Designing a minibinder for an HTH LytTR-type domain

An exposed strand edge poses a double chemical problem. Its backbone needs hydrogen-bond partners, while the side chains around it, some nonpolar and some charged, each need a suitable neighbour. The site studied here, on an HTH LytTR-type domain-containing protein from Bacteroidia, combined such a strand with a helix end and adjoining loops. All structures and outcomes below were computed by a structure prediction model, and none was tested experimentally.

Target sequence: MSTYNIYVPTEKGKMKIDCSQILYIESSLQFTRITFVNNENLELLLTMSETEHLLFNQGFFRFNNKYLVNLKYVEVVFPSDASKVVLENGKEIFVNHNKKEELFESLRQVYDLQELA

Starting binder: MRRRRRRRRLIVISPPGSEELAREFVREARARGLLRDGSFEALREFTRRFARRHNAPPPAVRAFELRQ

Co-folded model of the target and the binder:
Amino acid sequence: MSTYNIYVPTEKGKMKIDCSQILYIESSLQFTRITFVNNENLELLLTMSETEHLLFNQGFFRFNNKYLVNLKYVEVVFPSDASKVVLENGKEIFVNHNKKEELFESLRQVYDLQELA
Amino acid sequence: MRRRRRRRRLIVISPPGSEELAREFVREARARGLLRDGSFEALREFTRRFARRHNAPPPAVRAFELRQ
């Protein structure tokens, strides 16, 4: 994977972030927060929508209002109804049934899923 | 445990059994390092042992590598 960097505003100023180190982004009314693969956190002065646009086409998928996830760190999927994914740190994130096709299309951009057909 | 270079992989679990049993499978496999770092043969052997232990059909488990 090639390195892709973004520049994001934080309380401490603009910071350069290596997108490959992002595990997921979590959003609430009070914050937008990156969790990195090393379990460190960083709060951003961006909305989730702004963050999602900044990470466009970099292998991230918007699971729901709360989570934007780097798909290369998804370890497990269950293709049943009420599907969820499990990240490499054990976190479980649910995907709405109506987004399952979109999720698998996005996963095909990241993983070699030829054998699923 | 010695680790050879490998690319990340996605594990797809299509169990003939219950969702609860599939969740337990994932939890146990992760605790043993089988989802990320183990050989696929080790994961398949674990799958067979898991099925016997739970008196259940083994879940269908497939692995797919990260694109280069």

Residues numbered up to 68 here belong to the binder, and all higher numbers belong to the target. In the starting model, the binder's first strand paired with target Glu75 and Val77, its first helix covered Phe78, and its second strand and tail ran along Val110 to Leu113. Each candidate was compared with the parent sequence, meaning the best design up to that point.

1. The first candidate changed Leu10 to Val and Val26 to Tyr. Leu10, in the first strand, had packed against target Val74, Val76, Val77, Leu107 and Tyr111; Val26, in the first helix, had touched Phe78. The ranking hardly moved, and the parent was kept. Val10 reached only Val74 and Tyr111, while Tyr26 packed on Val76 and Phe78 and hydrogen-bonded to Glu75. Added contact at one position may have offset the shortfall at the other.

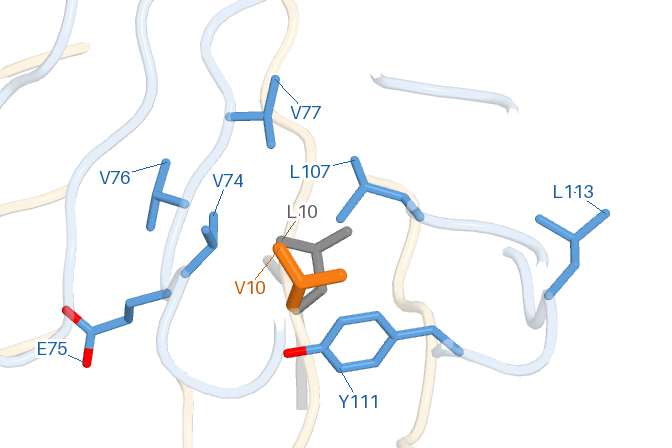
Leu10 to Val near target Val74, Val76, Leu107 and Tyr111, with the old side chain gray, the new one orange and target residues blue. Each close-up shows one of several predicted models, with close polar atoms joined by dashes; only those that persist from model to model count as bonds in the text.

2. Next came Glu19 to Tyr and Arg36 to Lys. Glu19, in the first helix, had no steady partner, and the loop residue Arg36 formed a salt bridge with target Glu88. This candidate ranked level with the parent and was set aside. Lysine preserved the positive charge and the bridge. Tyr19 hydrogen-bonded to the backbone of Ala82 and Ser83, with no evident benefit.

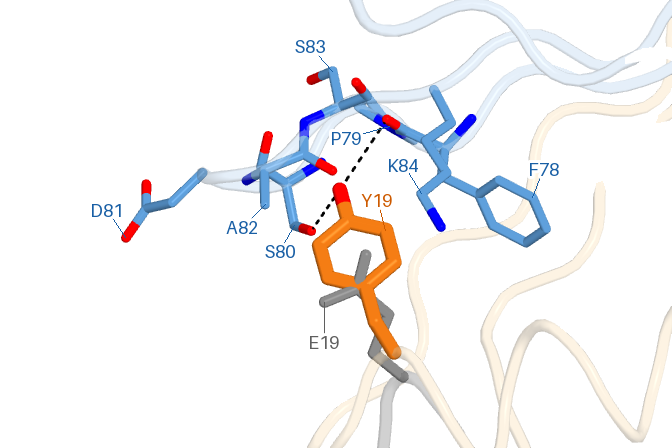
Glu19 to Tyr beside target Ala82, Ser83 and Lys84.

3. Arg36 to Trp was combined with Phe64 to Arg. Arg36 had paired with Glu88, and Phe64, in the second strand, had rested on target Asp112, Leu113 and Leu116. A large predicted loss followed. The model could not place the binder reliably, so the new contacts were unknown. Putting a charge against the leucines was a plausible cause, though the bridging charge at 36 was removed too.

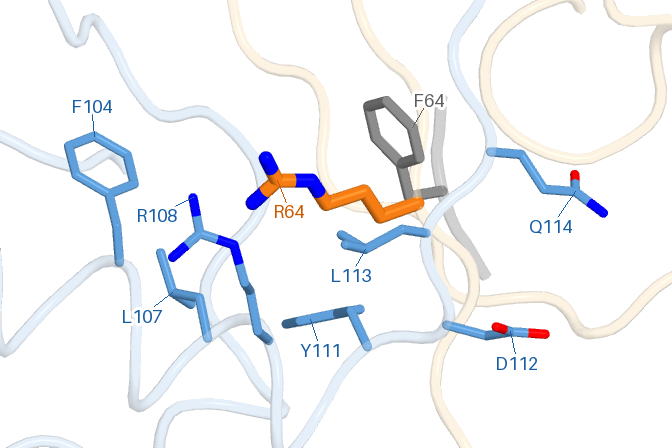
Phe64 to Arg near target Tyr111, Asp112 and Leu113.

4. Two helix residues that touched target Phe78 were replaced, Ala22 to Ser and Val26 to Ile. There was no appreciable change, and the parent stayed. Both new residues still met the ring, and Ile26 also reached Val76. These conservative substitutions apparently preserved the fit.

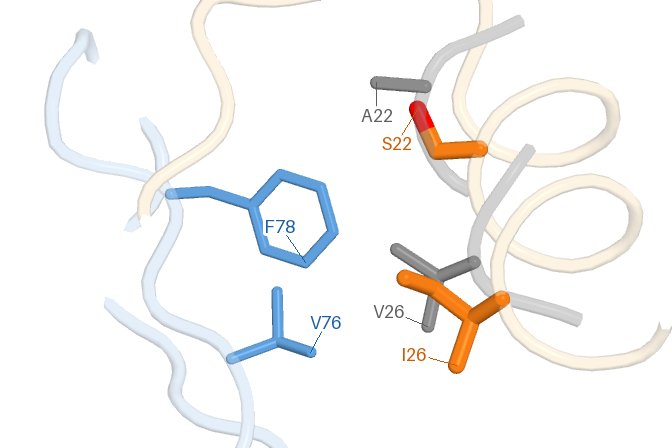
Val26 to Ile and Ala22 to Ser against target Val76 and Phe78.

5. This candidate carried Leu10 to Met and Arg67 to Lys. Leu10 had occupied the nonpolar patch around Val74, while Arg67, in the tail, had hydrogen-bonded to the backbone of target Arg108, Val110 and Tyr111. The result was effectively a tie, and neither substitution was retained. Met10 kept most of the packing, and Lys67 kept the bonds to Arg108 and Val110. A long cationic side chain probably suited the carbonyls exposed at the end of the target helix.

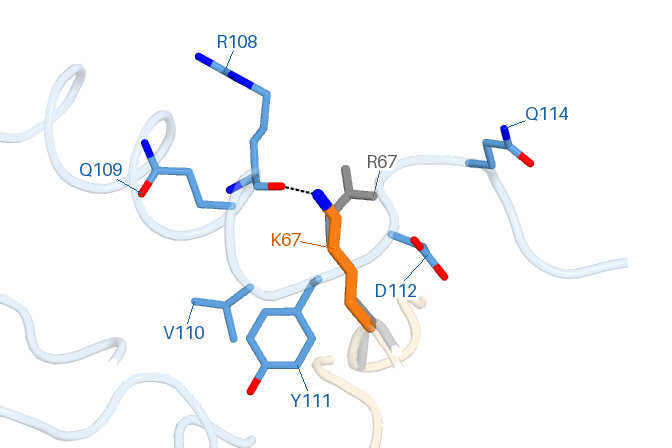
Arg67 to Lys alongside target Arg108 through Asp112.

6. Arg30 to Gln was paired with Phe64 to Asn. From the first helix, Arg30 had formed a salt bridge with target Glu75 and a hydrogen bond to the Leu87 backbone; Phe64 had covered Leu113 and Leu116. The candidate ranked worse, and its position on the target was uncertain. Neutral amides could supply neither the charge nor the broad nonpolar face, so either substitution could have been responsible.

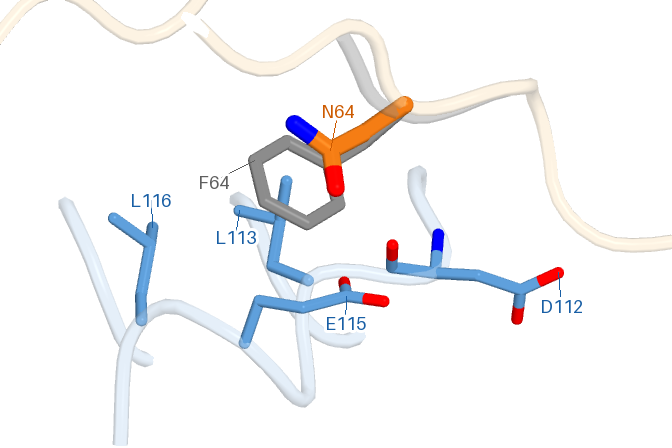
Phe64 to Asn near target Asp112, Leu113 and Leu116.

7. Leu10 to Arg and Arg67 to Glu altered the residue on the nonpolar patch and the one bonded to the target's helix end. The pair gave a predicted loss, with no dependable binding geometry. Arginine would have brought a charge among nonpolar groups, and glutamate would have faced carbonyl oxygens and Asp112. Both were plausible penalties.

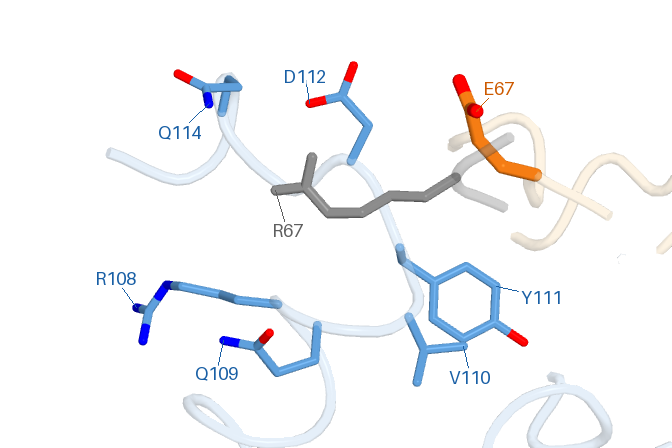
Arg67 to Glu near target Arg108 through Asp112, with the variant laid onto the earlier design's pose.

8. The next substitutions were Ile13 to Met and Arg36 to His. Ile13, in the first strand, had packed on target Val76 and Phe78 and bonded through its backbone to Val77; Arg36 had bridged to Glu88. The ranking was essentially unchanged, so the parent stood. Met13 kept the backbone bond and the Phe78 contact. His36 touched Glu88 and hydrogen-bonded to Glu75, suggesting that the original salt bridge was replaceable.

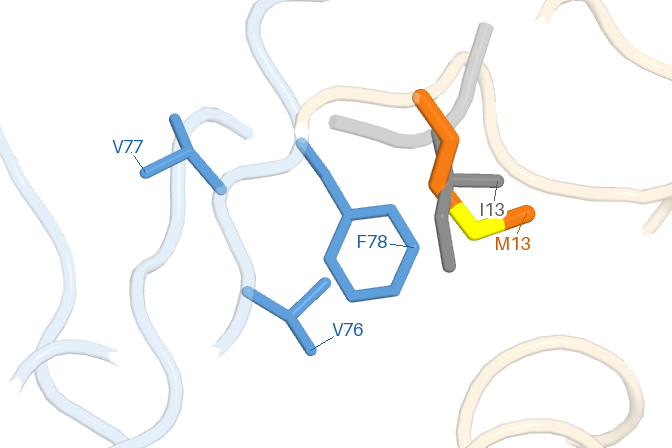
Ile13 to Met beside target Val76, Val77 and Phe78.

9. Leu10 to Tyr and Phe64 to Ile changed the residues lying against target Val74 and Leu113, respectively. This candidate ranked worse and yielded no trustworthy complex. Tyrosine may have been too bulky where Val and Met had been tolerated, or isoleucine may have been a poor replacement for a flat ring.

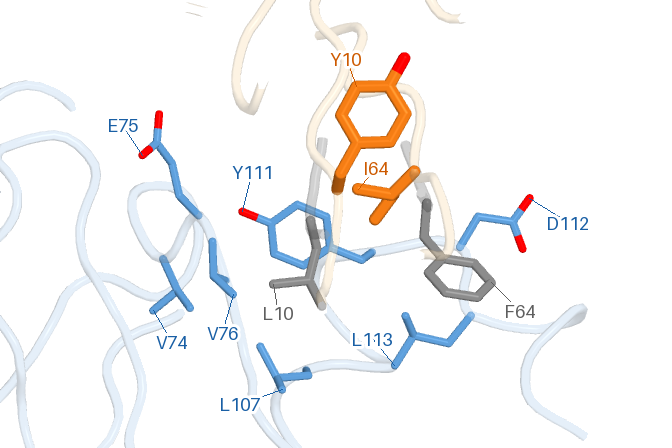
Phe64 to Ile and Leu10 to Tyr near target Val74, Leu107, Tyr111 and Leu113, with the variant laid onto the earlier design's pose.

10. Arg8 to Gln accompanied Arg67 to Ser. The loop residue Arg8 had packed on target Lys72 and Tyr73 and bridged to Glu88, and Arg67 had bonded to the helix end. The outcome was a predicted loss. Gln8 made only a hydrogen bond to the Lys72 backbone; Ser67 still bonded to Val110 but no longer reached Arg108. Losing reach and positive charge at either end could have explained it.

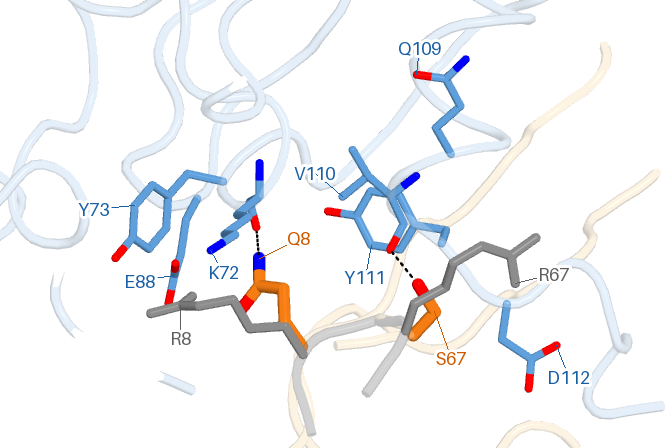
Arg67 to Ser and Arg8 to Gln with target Lys72, Tyr73, Glu88 and Val110.

11. Ile13 to Ala was tried with Ala63 to Val. Ile13 had touched target Val76, Val77 and Phe78, whereas Ala63, in the second strand, had no steady partner. The pair brought a predicted gain and became the parent sequence. Ala13 kept the Val77 backbone bond and the Phe78 contact, while Val63 only grazed Glu115. Binder Pro16 and Phe25 now also met Phe78, and Arg23 reached Glu92. The smaller residue may have let the binder close around the ring, but valine's preference for strands could also have helped.

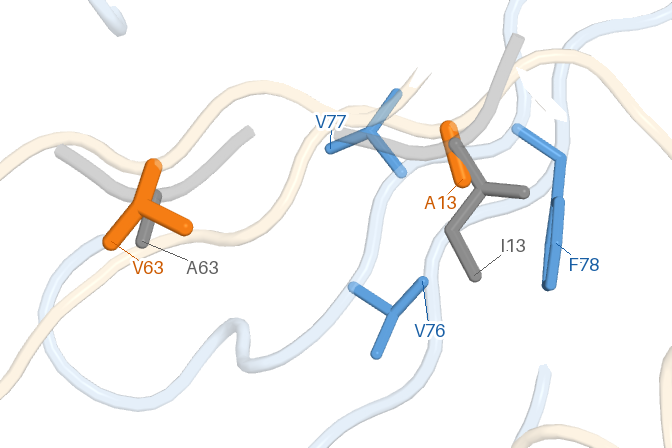
Ile13 to Ala and Ala63 to Val, with target Val76, Val77 and Phe78.

12. On this parent, Ser14 to Glu was combined with Val26 to Leu. Ser14, in a loop, had brushed target Phe78, and Val26 packed on Phe78 and Val86. The candidate ranked far worse, without a reliable placement. A new charge near the ring or a different branching pattern at 26 might have disturbed the fit.

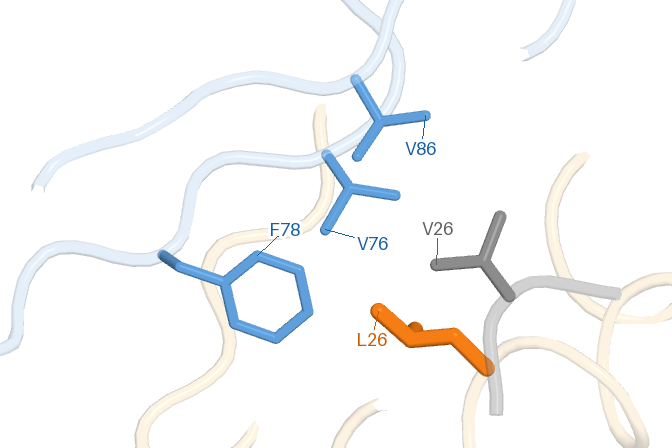
Val26 to Leu near target Val76, Phe78 and Val86.

13. Ala42 to Glu came with Glu65 to Pro. Ala42, in the second helix, had no steady target contact, and Glu65, in the second strand, had a backbone hydrogen bond to target Asp112. This candidate ranked better, and both substitutions were carried forward. Pro65 kept that bond and added packing on Asp112, while Glu42 stayed clear of the target. Elsewhere, Glu19 gained contact with Lys84. Proline may have stiffened the strand and removed a negative charge near Asp112, although its effect was not isolated.

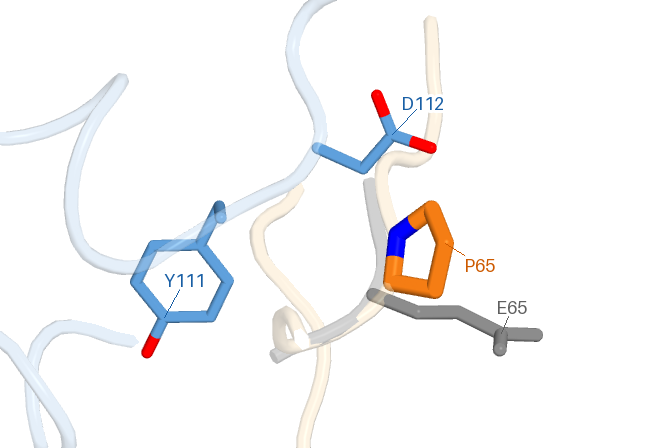
Glu65 to Pro beside target Tyr111 and Asp112.

14. The substitutions here were Glu19 to Leu and Thr47 to Ala. Glu19 now formed a salt bridge with target Lys84 and packed on Phe94, close to the like charge of Glu92; Thr47, in the second helix, had no steady partner. A predicted loss resulted. Leu19 touched only Phe94, and Ala47 gained no contact. The missing bridge was a likely cause. Tyrosine had been tolerated at 19, but in a parent that lacked this bridge.

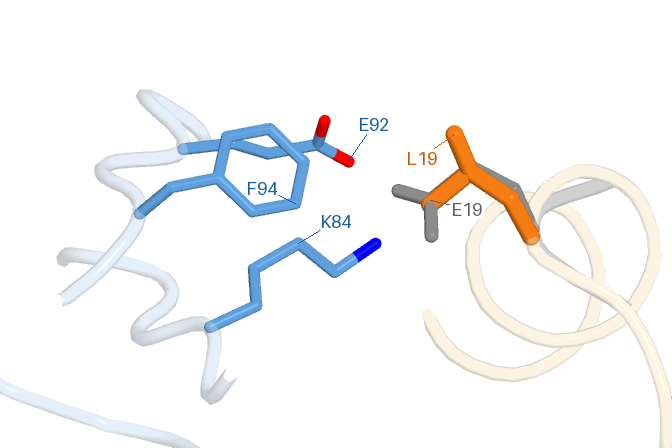
Glu19 to Leu among target Lys84, Glu92 and Phe94.

15. Val12 to Ile and Ser14 to Glu changed a strand residue packed on target Pro79 and the loop residue skimming Phe78. The predicted loss was large. Both new side chains packed on Pro79, but Pro16 left Phe78 and Glu19 lost its bridge to Lys84. Since Ile12 kept its predecessor's contact, displacement of the loop by Glu14 seemed the likelier explanation.

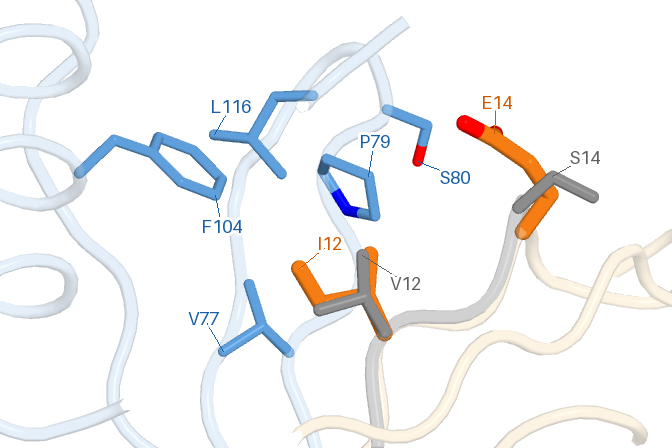
Val12 to Ile and Ser14 to Glu near target Val77, Pro79 and Ser80.

16. Glu19 to Leu was next paired with Arg23 to Glu. These helix residues had formed salt bridges with target Lys84 and Glu92, respectively. The candidate ranked far worse. Leu19 again touched only Phe94, and Glu23 lay against the like-charged Glu92. The drop exceeded that of candidate 14, consistent with an added cost from reversing the charge.

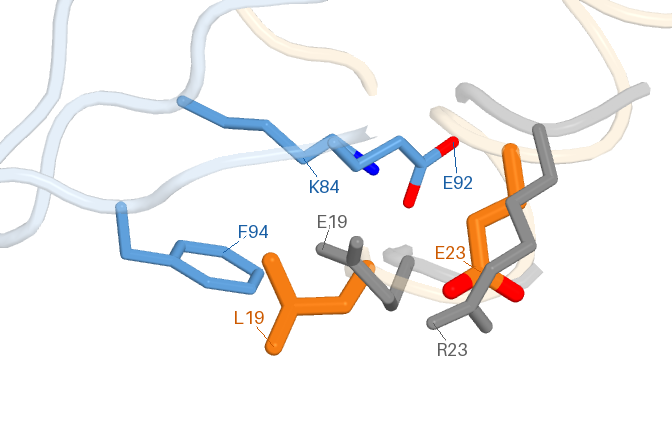
Glu19 to Leu and Arg23 to Glu facing target Lys84, Glu92 and Phe94.

17. Ser14 to Glu and Val26 to Leu, at positions bordering target Phe78, were repeated on the current parent. Again there was a large predicted loss. Glu14 skimmed Pro79 and Ser80, and Leu26 exchanged Val86 for Val76. Binder Pro16 and Glu19 lost their packing on Phe78 and Lys84. The same losses in candidate 15 pointed toward Glu14, without clearing Leu26.

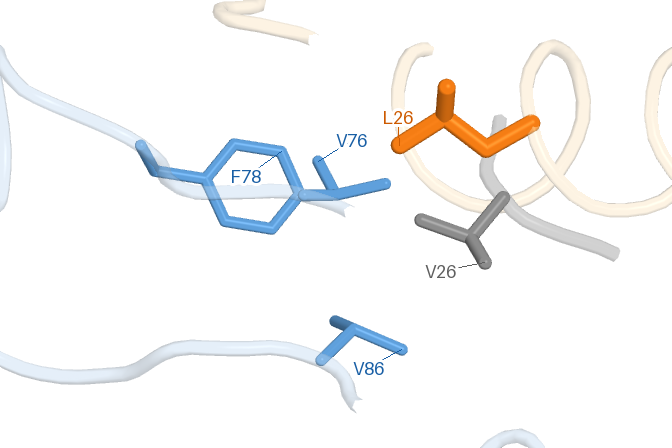
Val26 to Leu with target Val76, Phe78 and Val86.

18. Ser14 to Glu was joined by Arg23 to Glu, replacing a light contact with target Phe78 and a salt bridge with Glu92. This combination ranked far below the parent. Glu14 packed on Pro79, and Glu23 found a new bridge to Lys84, but Glu19 lost its own and Pro16 left Phe78. The new charge pair apparently could not make up for the disrupted ones.

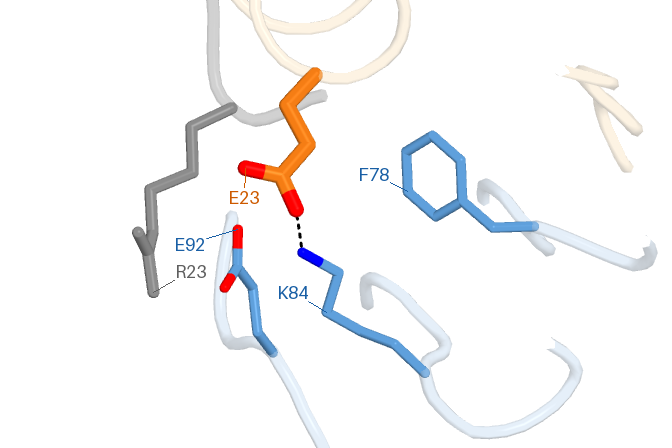
Arg23 to Glu near target Phe78, Lys84 and Glu92.

19. Arg23 to Glu and Val26 to Leu changed the helix residues that met target Glu92, Phe78 and Val86. The candidate ranked far worse. The binder shifted on the target, neither new residue held a steady contact, and Arg8, Pro16 and Glu19 lost packing. Repulsion from Glu92 may have contributed, while the separate cost of Leu26 remained unknown.

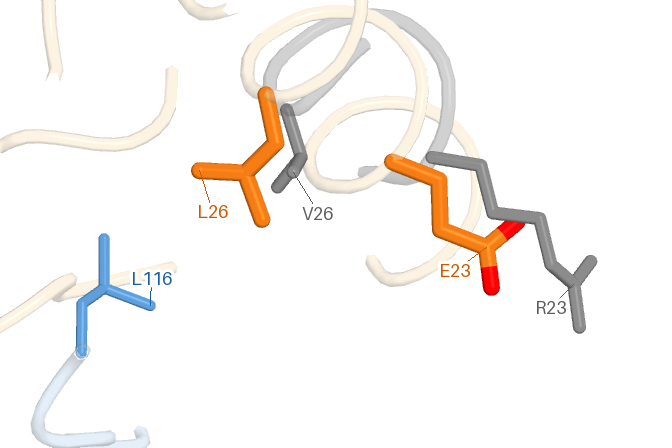
Val26 to Leu and Arg23 to Glu, with target Leu116 drawn and the old binder laid onto the new pose.

The best design overall was candidate 13, carrying Ile13 to Ala, Ala42 to Glu, Ala63 to Val and Glu65 to Pro. It ranked far better than the starting binder, and its predicted interface was confident.

Final binder: MRRRRRRRRLIVASPPGSEELAREFVREARARGLLRDGSFEELREFTRRFARRHNAPPPAVRVFPLRQ

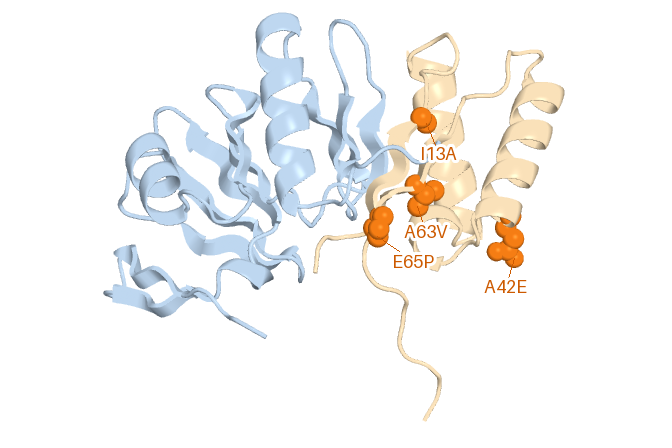
The whole final complex, with the target pale blue, the binder pale orange and side chains that differ from the start shown as orange spheres.

The predictions favored a binder that kept backbone hydrogen bonds from positions 11 and 13 to target Glu75 and Val77, and from 65 and 67 to Asp112 and Val110. Around target Phe78, they favored small residues at 13, 14 and 22, supported by Pro16, Phe25 and Val26, with Ile or Tyr at 26 tolerated in the starting background. Position 10 suited a moderate nonpolar side chain such as Leu, Met or Val, and position 64 did best as Phe beside Leu113, followed by Pro65.

The favored charges complemented the target: Arg8 with Glu88, Glu19 with Lys84, Arg23 with Glu92 and Arg30 with Glu75, plus Arg or Lys at 67 for the helix end. The predictions argued against Glu at 14, 23 or 67, Leu at 19 or 26, Arg or Tyr at 10, and giving up the ring at 64. Because every candidate carried two substitutions, each of these preferences remained an inference from pairs.